The target is a PAAR domain-containing protein.

Target sequence: MDTQYTNALTPDILAGMDKSPFSSIDIAAMSDEARELVREQEEYLHQYPVTALWRQATVGSLTRRGGVVSSGRSGGQVVNSSGELVAFSLVGDEVTYPDGSVATIVSGSGSSISSNGKGYALVGSVLSNGDEIISTPQDIAVLCCHAGETMPDDFLIVVAR

Starting minibinder: MIIRQAFKVELDDDILNVAVWISDKGMKFIVTKEDGSTIVFESEFEDDIDEAIEQAYEELLKQ

Folding the sequences together gives this model.
């Protein structure tokens, strides 16, 4: 059974968001430029904590009306909660329902965060039938907003057909 | 507006940790292999993220 993750920002999740994903061994192996960037990012995260997150949807993400994301056209993959590599899904990818009907993902990360000209599908993305992605089986890839920031104007805005 | 992502991707036989920082000044990537080797890679604002990661990976392998 795949564990499903939501956009809830719990204390445990927040505690993991104030550090870069790199170990001290990784950081020691970096160039001076990379280490300085990591330090600057960590200082920023300490000063401006995450206020909201949106997890990236993949094959296996679930929707409010009982659909399952059934395609992922991103070039990248993530290890899901079952240890399997799954593709990230994009605007235009499909959701399949138990009755065999299909909807498409019509909102996502917007033009500033895109793969092959399509925004990433997110927990919170809207489908062509008005449904919504509510959870995803991975806890690694997230998009964040920090204190004092806003998301782009086209973030999660329905893409015209 | 600043958006960040943190995730893992598999390219060829490598699993990469990717941190992405996106703002109106562009995208900044820190890409790390499992052995700890790391590259800072920058790309233009609104460039394709997957292509940028592949370019960063190619540059990382040249080190």
């Amino acid at each position: 059974m795949d564990t499903q993750y939501t956009n809830a920002l719990t204390p445990d999740i927040l505690a993991g968001m104030d550090k870069s994903p790199f170990s001290s061994i990784d950081i020691a192996a970096m160039s001076d430029e990379a280490r300085e960037l990591v330090r600057e990012q960590e200082e920023y995260l300490h000063q401006y904590p995450v206020t909201a997150l949106w997890r990236q949807a993949t094959v296996g993400s679930l929707t409010r009306r009982g659909g399952v994301v059934s395609s992922g056209r991103s070039g990248g993959q993530v290890v899901n909660s079952s240890g399997e590599l799954v593709a990230f899904s994009l605007v235009g990818d499909e959701v399949t329902y138990p009755d065999g009907s299909v909807a498409t993902i019509v909102s996502g990360s917007g033009s500033s965060i895109s793969s092959n000209g399509k925004g990433y599908a997110l927990v919170g993305s809207v489908l062509s039938n008005g449904d919504e992605i509510i959870s995803t089986p991975q806890d690694i890839a997230v998009l964040c907003c920090h204190a004092g920031e806003t998301m782009p104007d086209d973030f999660l805005i329905v893409v015209a057909r | 507006m600043i958006i960040r992502q943190a995730f893992k991707v598999e390219l060829d036989d490598d699993i990469l940790n990717v941190a992405v920082w996106i703002s109106d000044k562009g995208m900044k990537f820190i890409v790390t292999k499992e052995d700890g080797s790391t590259i800072v890679f920058e790309s233009e604002f609104e460039d394709d993220i997957d292509e940028a990661i592949e370019q960063a990976y190619e540059e990382l392998l040249k080190q």

Every structure and binding outcome described here is a computational prediction, with no measurement behind it.

Should we expect R4→S/T38→S to boost binding? The binder's R4, on its first strand, hydrogen-bonds to the backbone of target M17 and leans on target L45. Its T38, on the fifth strand, has no steady partner.

Result: No, expect about the same binding, so the starting design remains the incumbent. S4 only grazes target V142, while S38 gains a hydrogen bond to the backbone of target S31. The loss and gain may cancel, or both may be minor.

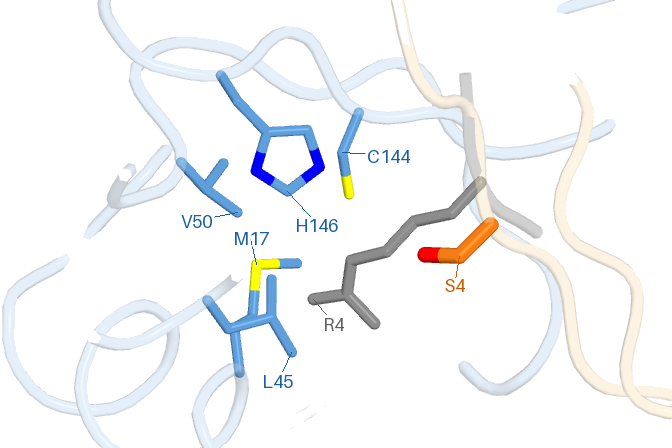
R4→S near target M17 and L45, with the old side chain gray, the new one orange and target residues blue. Throughout, dashed lines are the polar contacts of just the one model drawn; only those that persist from model to model count as bonds in the text.

Would you expect D24→R/E46→G to help the binder engage? Both positions are in loops: D24 has no lasting contact, and E46 rests against target S112.

Result: Yes, it should help greatly, and this variant becomes the incumbent. R24 hydrogen-bonds to the backbone of target T150 and M151, while G46 just brushes target S112. The binder's W21 also picks up target F22 and L37. Arginine is good at reaching backbone carbonyls, and shedding two negative charges probably suits this acidic target, though neither change is tested alone.

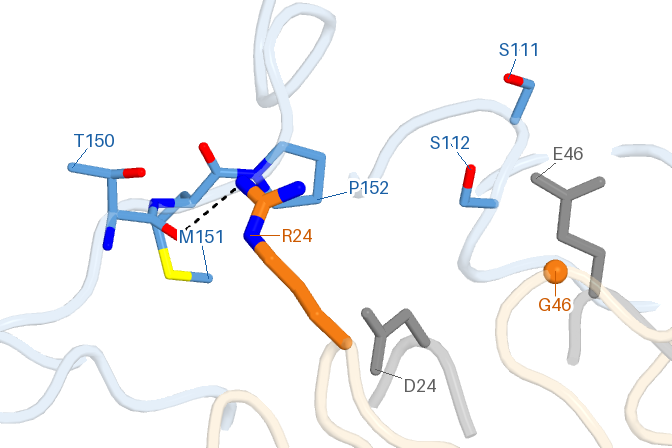
D24→R/E46→G with target S112, T150 and M151.

Would A6→F/I22→R help or hurt the interaction? The binder's A6 sits in a loop against target P21, and its I22, on the third strand, skims target I113.

Result: It is predicted to hurt badly. F6 gives up the proline for faint contact with target V78 and I140, and R22 hardly reaches target E149. The binder's R24 also loses its hydrogen bonds, suggesting that the larger side chains disturb the fit beyond their own sites.

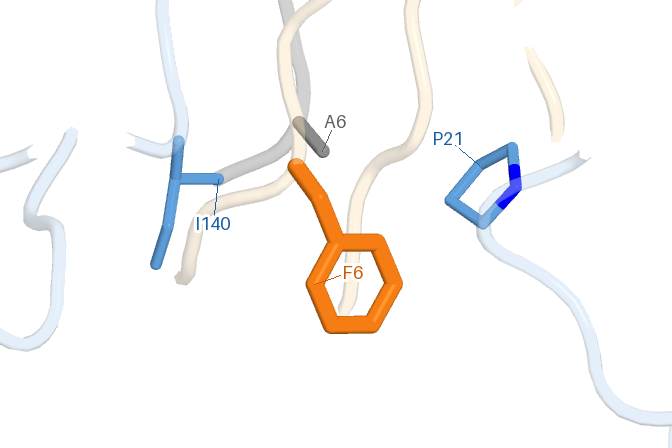
A6→F with target P21 and I140.

How does K8→Y/I49→V affect recognition of the target? K8, on the binder's second strand, pairs backbones with target Q77 and touches target L85. I49, in the binder's helix, pairs backbones with target S114 and nestles against it and target Y120.

Result: Predicted recognition improves, and both changes carry forward. Y8 and V49 keep the same partners, while the binder's D48 and D50 add contacts along target S114 to N116. The smaller valine may let this region settle closer, or tyrosine may cover the target's leucine better.

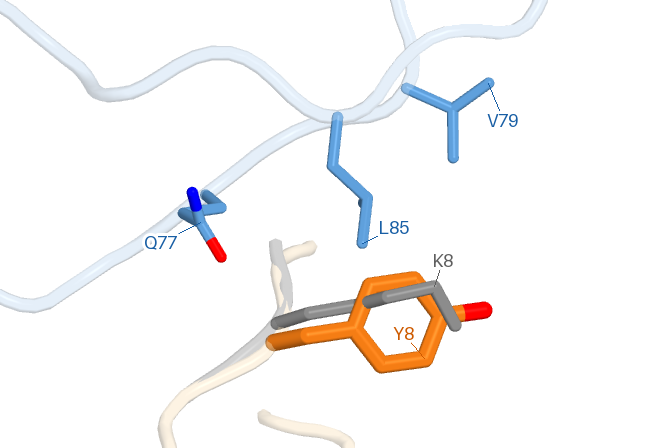
K8→Y with target Q77, V79 and L85.

Does I3→R/R4→M gain or lose predicted affinity against the incumbent? On the binder's first strand, I3 lies against target I113 and L143. R4 now hydrogen-bonds to the backbone of target M17 and K19, touches target L45 and pairs backbones with target V142.

Result: Neither; predicted affinity is conserved, and the incumbent stays. Both new residues make only glancing contacts. Losing so much at no apparent cost suggests that these side chains matter less than their contacts imply.

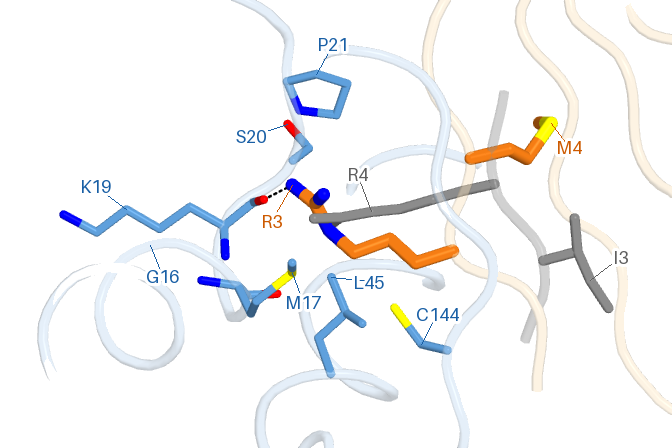
I3→R/R4→M with target M17, K19, P21 and L45.

Is M1→Q/R4→K likely to boost binding? The binder's first residue, M1, tucks against target I113, M151 and P152, and its backbone bonds to target E149. R4 spans target M17, K19, L45 and V142.

Result: No, expect no real difference. Q1 keeps the bond to target E149 but loses the hydrophobic contacts, and K4 merely brushes target A141. Again, this end of the binder seems tolerant.

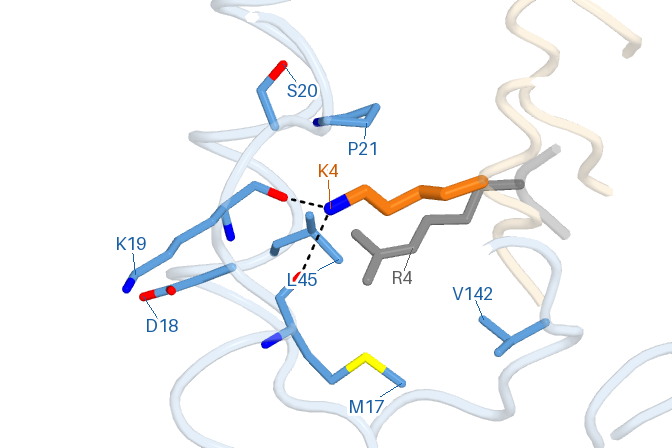
R4→K with target M17, K19 and V142.

Should R4→I/F7→Y help the binder engage the target? R4 donates hydrogen bonds to target M17 and K19, while F7, on the binder's second strand, sits against target G76 and F88.

Result: No, modelled engagement seems unaffected. I4 loses the arginine's side-chain contacts but still pairs with target V142, a backbone interaction that needs no particular side chain. Y7 touches the same residues as before, so its hydroxyl appears to add little.

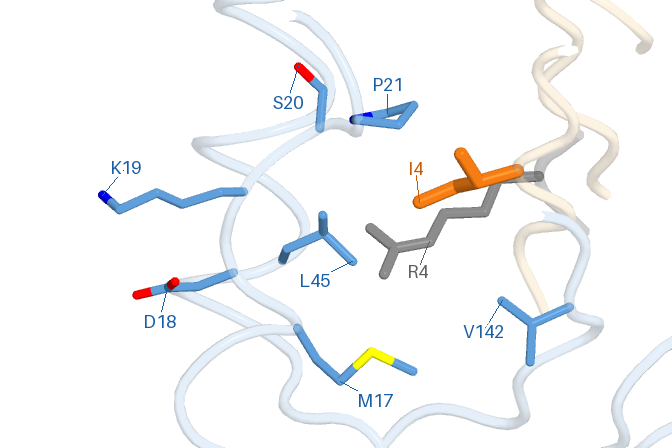
R4→I with target M17, L45 and V142.

Would I3→V/R4→F/I22→Y/D48→Q help or hurt? The binder's I3 touches target I113 and L143, R4 reaches target M17 and K19, and I22 grazes target I113. D48, in the loop before the binder's helix, lies on target S115 and hydrogen-bonds to target S114 and the backbone of target N116 and G117.

Result: Hurt, and by a large predicted margin. V3 keeps its partners, F4 meets target P21 and Y22 settles on target I113. Q48 retains the backbone bonds but loses the one to target S114, and the binder's W21 slips off target F22 and V38. Losing the charge at 48 could be responsible, as could crowding by the new rings.

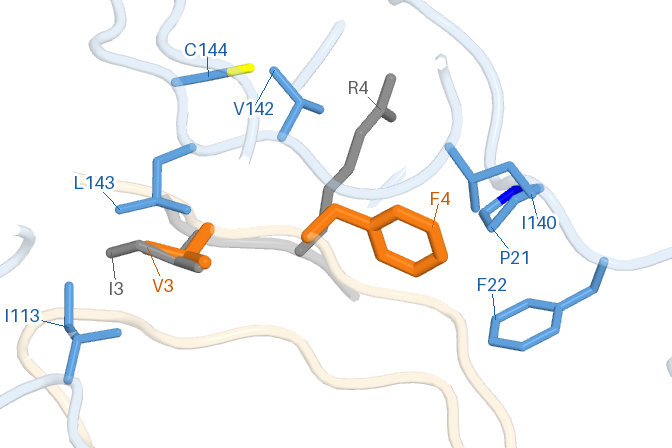
I3→V/R4→F with target P21, I113, V142 and L143.

What does M1→I/F7→Y do to recognition? The binder's M1 occupies the patch formed by target I113, M151 and P152, and its F7 contacts target G76 and F88.

Result: Predicted recognition suffers. Both positions keep their partners, and Y7 even adds target V78, so the local contacts don't explain the decline. A few contacts fade elsewhere, but those also fade in variants that hold level.

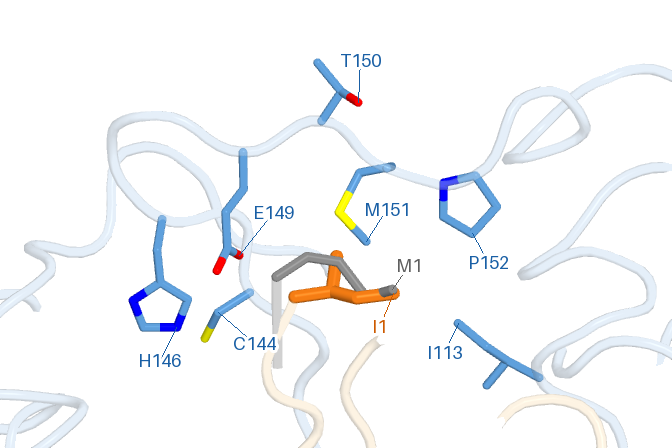
M1→I with target I113, M151 and P152.

Is A6→V/A19→I/F29→Y/V49→A expected to gain or lose affinity? The binder's A6 touches target P21. On its third and fourth strands, A19 meets target F22 and F29 skims target L37, while V49 sits against target S114 and Y120.

Result: It loses predicted affinity. V6 and I19 keep their partners, and Y29 has no steady contact. A49 holds its backbone bond but loses the side-chain contacts with target S114 and Y120. Alanine may be too short here, although the binder's first strand also loses backbone bonds to target V142 and C144.

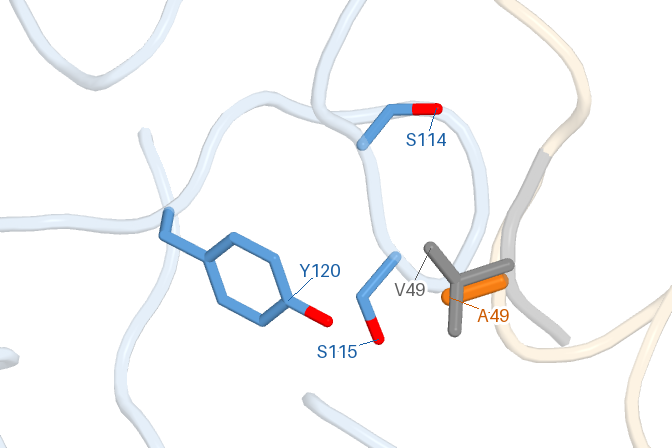
V49→A with target S114, S115 and Y120.

Should we expect a boost from R4→E/D48→N? The binder's R4 bonds to the backbone of target M17 and K19, and its D48 grips the target loop from S114 to G117.

Result: No, expect a steep decline. E4 keeps only its backbone pairing with target V142, and N48 loses its hydrogen bonds to the loop. A carboxylate probably suits that loop's hydroxyl and backbone NH groups better than a neutral amide does. Placing an acid at binder position 4 may add to the cost.

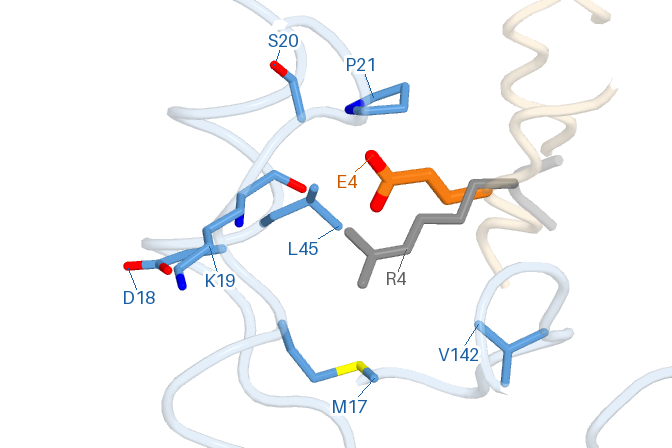
R4→E with target M17, K19 and V142.

Would you expect I2→L/N17→D/I22→V/D48→N to aid engagement? I2, on the binder's first strand, touches target Y44 and pairs backbones with target C144. On the third strand, N17 and I22 lightly contact target D26 and I113 respectively, while D48 holds the target's S114 loop.

Result: No, it should hinder engagement severely. L2 moves to target L45 and H146, V22 rests on target I113, and D17 finds no partner. N48 again lets go of the loop. Every variant with an amide at 48 has fallen sharply, which points to the missing charge without isolating it.

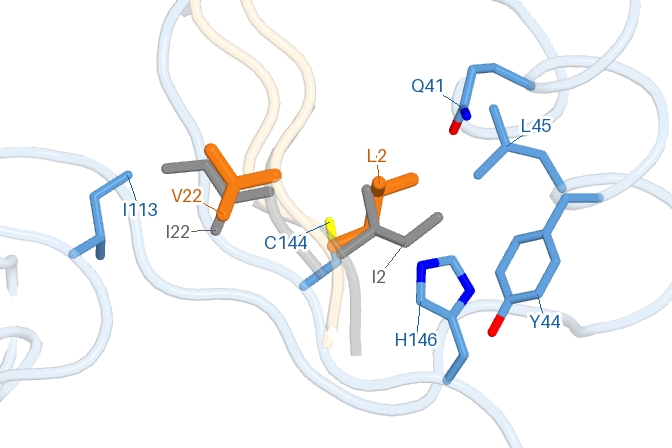
I2→L/I22→V with target Y44, L45, I113 and H146.

Would I2→L/A6→K/T38→Q/E42→S help or hurt the interaction? The binder's I2 contacts target Y44 and C144, and A6 touches target P21. On the fifth strand, T38 grazes target A29, S31 and A34, and E42 has no steady partner.

Result: It is predicted to help, and all four changes enter the incumbent. K6 forms a salt bridge with target D26, bonds to the backbone of target P21 and lies along that proline and target F22. Q38 reaches target M30 and bonds to the backbone of target S31, while S42 stays unengaged. L2 switches to target L143, suggesting that the first strand has shifted. The new polar contacts are a plausible source of the gain.

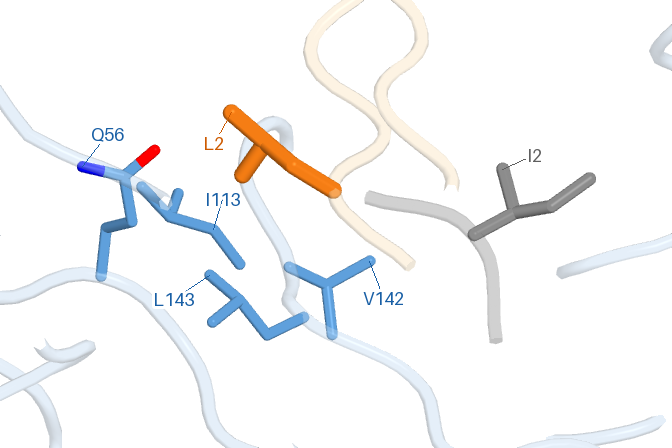
I2→L with target Q56 and L143, the old binder overlaid on the new pose.

How does recognition respond to V40→Y/V49→N? V40, on the binder's fifth strand, rests on E33 and A34 of a target helix. V49 touches target Y120 and pairs backbones with target S114.

Result: Predicted recognition suffers greatly. Y40 trades target A34 for target L37, and N49 keeps its contacts while adding a hydrogen bond to target Y120. The contacts alone don't explain such a drop. Burying a polar amide may cost more than its bond repays, or tyrosine may be too bulky beside the helix.

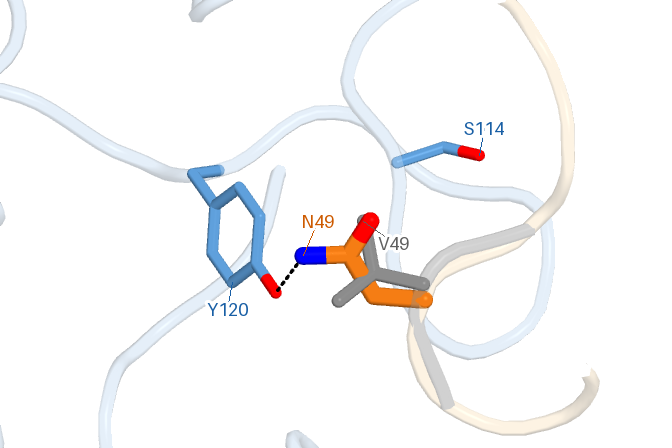
V49→N with target S114 and Y120.

Does I3→R/D48→E gain or lose modelled affinity? In the incumbent, I3 now touches target L45 and pairs backbones with target V142. D48 lies on target S115 and bonds to the backbone of target N116 and G117, but no longer to target S114.

Result: It gains modelled affinity and becomes the incumbent. R3 keeps just the backbone pairing. E48 preserves the loop contacts, restores the bond to target S114 and presses against target N116. Glutamate offers the same charge with longer reach, which probably helps, though R3 may contribute too.

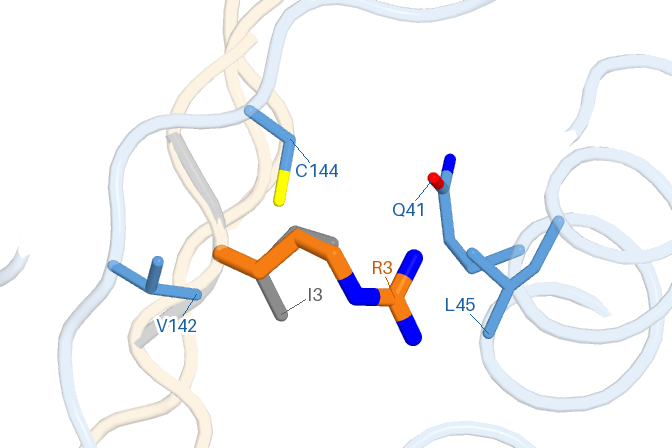
I3→R with target L45 and V142.

Should K6→M/D47→N be expected to boost binding? The binder's K6 bonds to target P21 and pairs with the charge of target D26. Its loop residue D47 only brushes target S112 and S114.

Result: No, expect a large decline. M6 lies on target P21 and F22 but makes neither the salt bridge nor the hydrogen bond, and N47 has no steady contact. The binder's M1 also leaves its patch for target Y44. Losing lysine's charged tip is a likely cause, although the changes aren't separated.

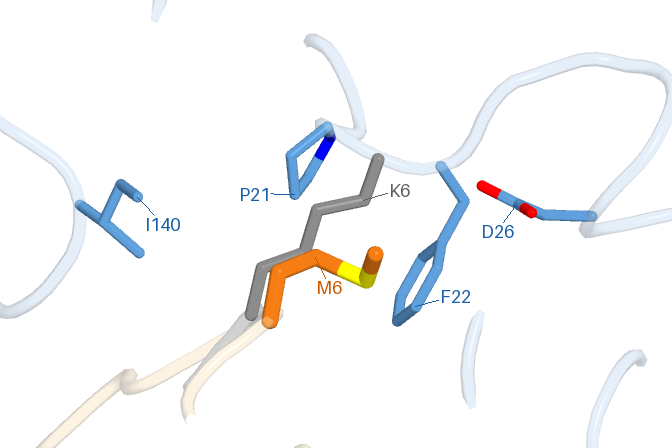
K6→M with target P21, F22 and D26.

Would you expect F29→L/F45→P to improve engagement? F29, on the binder's fourth strand, makes slight contact with target L37, and F45, in a binder loop, leans on target S112.

Result: No, it should hinder engagement greatly. L29 still skims target L37, but P45 loses contact, and the binder's R24 drops its bonds to target T150 and M151. Proline may distort the loop, or removing two aromatic rings may loosen the binder's own fold.

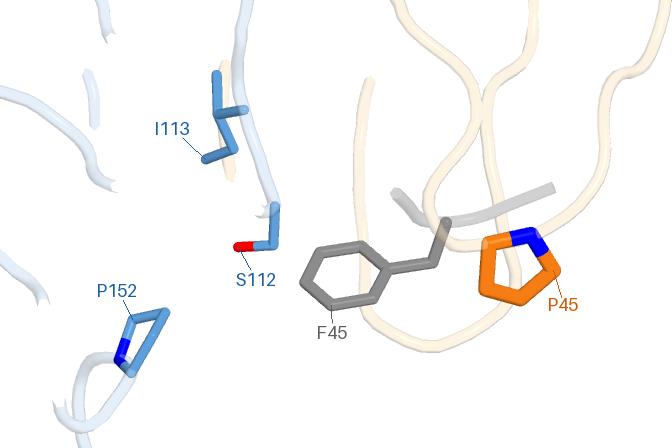
F45→P with target S112, I113 and P152.

The best design overall is therefore the one reached with I3→R/D48→E. It carries I2→L/I3→R/A6→K/K8→Y/D24→R/T38→Q/E42→S/E46→G/D48→E/I49→V, has a confidently modelled interface and is predicted to bind far better than the start.

Final sequence: MLRRQKFYVELDDDILNVAVWISRKGMKFIVTKEDGSQIVFSSEFGDEVDEAIEQAYEELLKQ

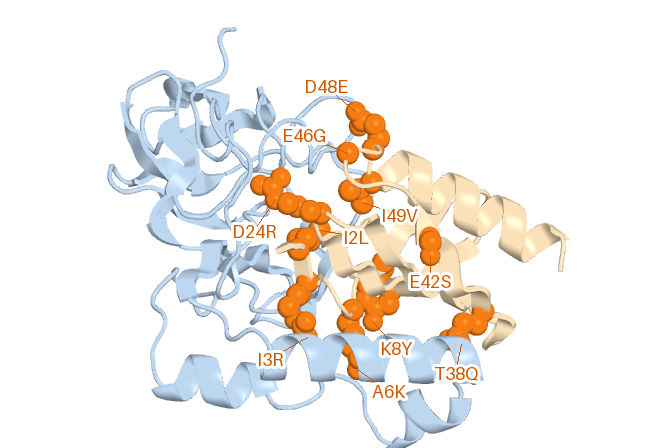
The whole final complex, with the target pale blue, the binder pale orange and side chains that differ from the start as orange spheres.

So what does this target want from a binder? The predictions favor a close fit along the target's S112 to Y120 stretch. That means an acid at binder position 48, glutamate in the best design, and a compact hydrophobic residue such as valine at 49, supported by the binder's F45, G46 and D50. They also favor long, positive side chains where partners are available: lysine at 6 for target D26 and P21, and arginine at 24 for the backbone of target T150 and M151.

Around these, binder positions 1, 3 and 8 pair backbones with target C144, V142 and Q77. The binder's aromatic F7, Y8 and W21 cover target F88, L85 and F22 respectively, and its I30, Q38 and V40 line the target surface from M30 to L37. Binder position 4 looks forgiving despite its many contacts.

The predictions argue against neutral amides at binder position 48, alanine or asparagine at 49, larger hydrophobic residues at 6, tyrosine at 40, proline at 45, and replacing I22 or F29. Each of those changes comes bundled with others, so these cautions are inferences from the overall pattern.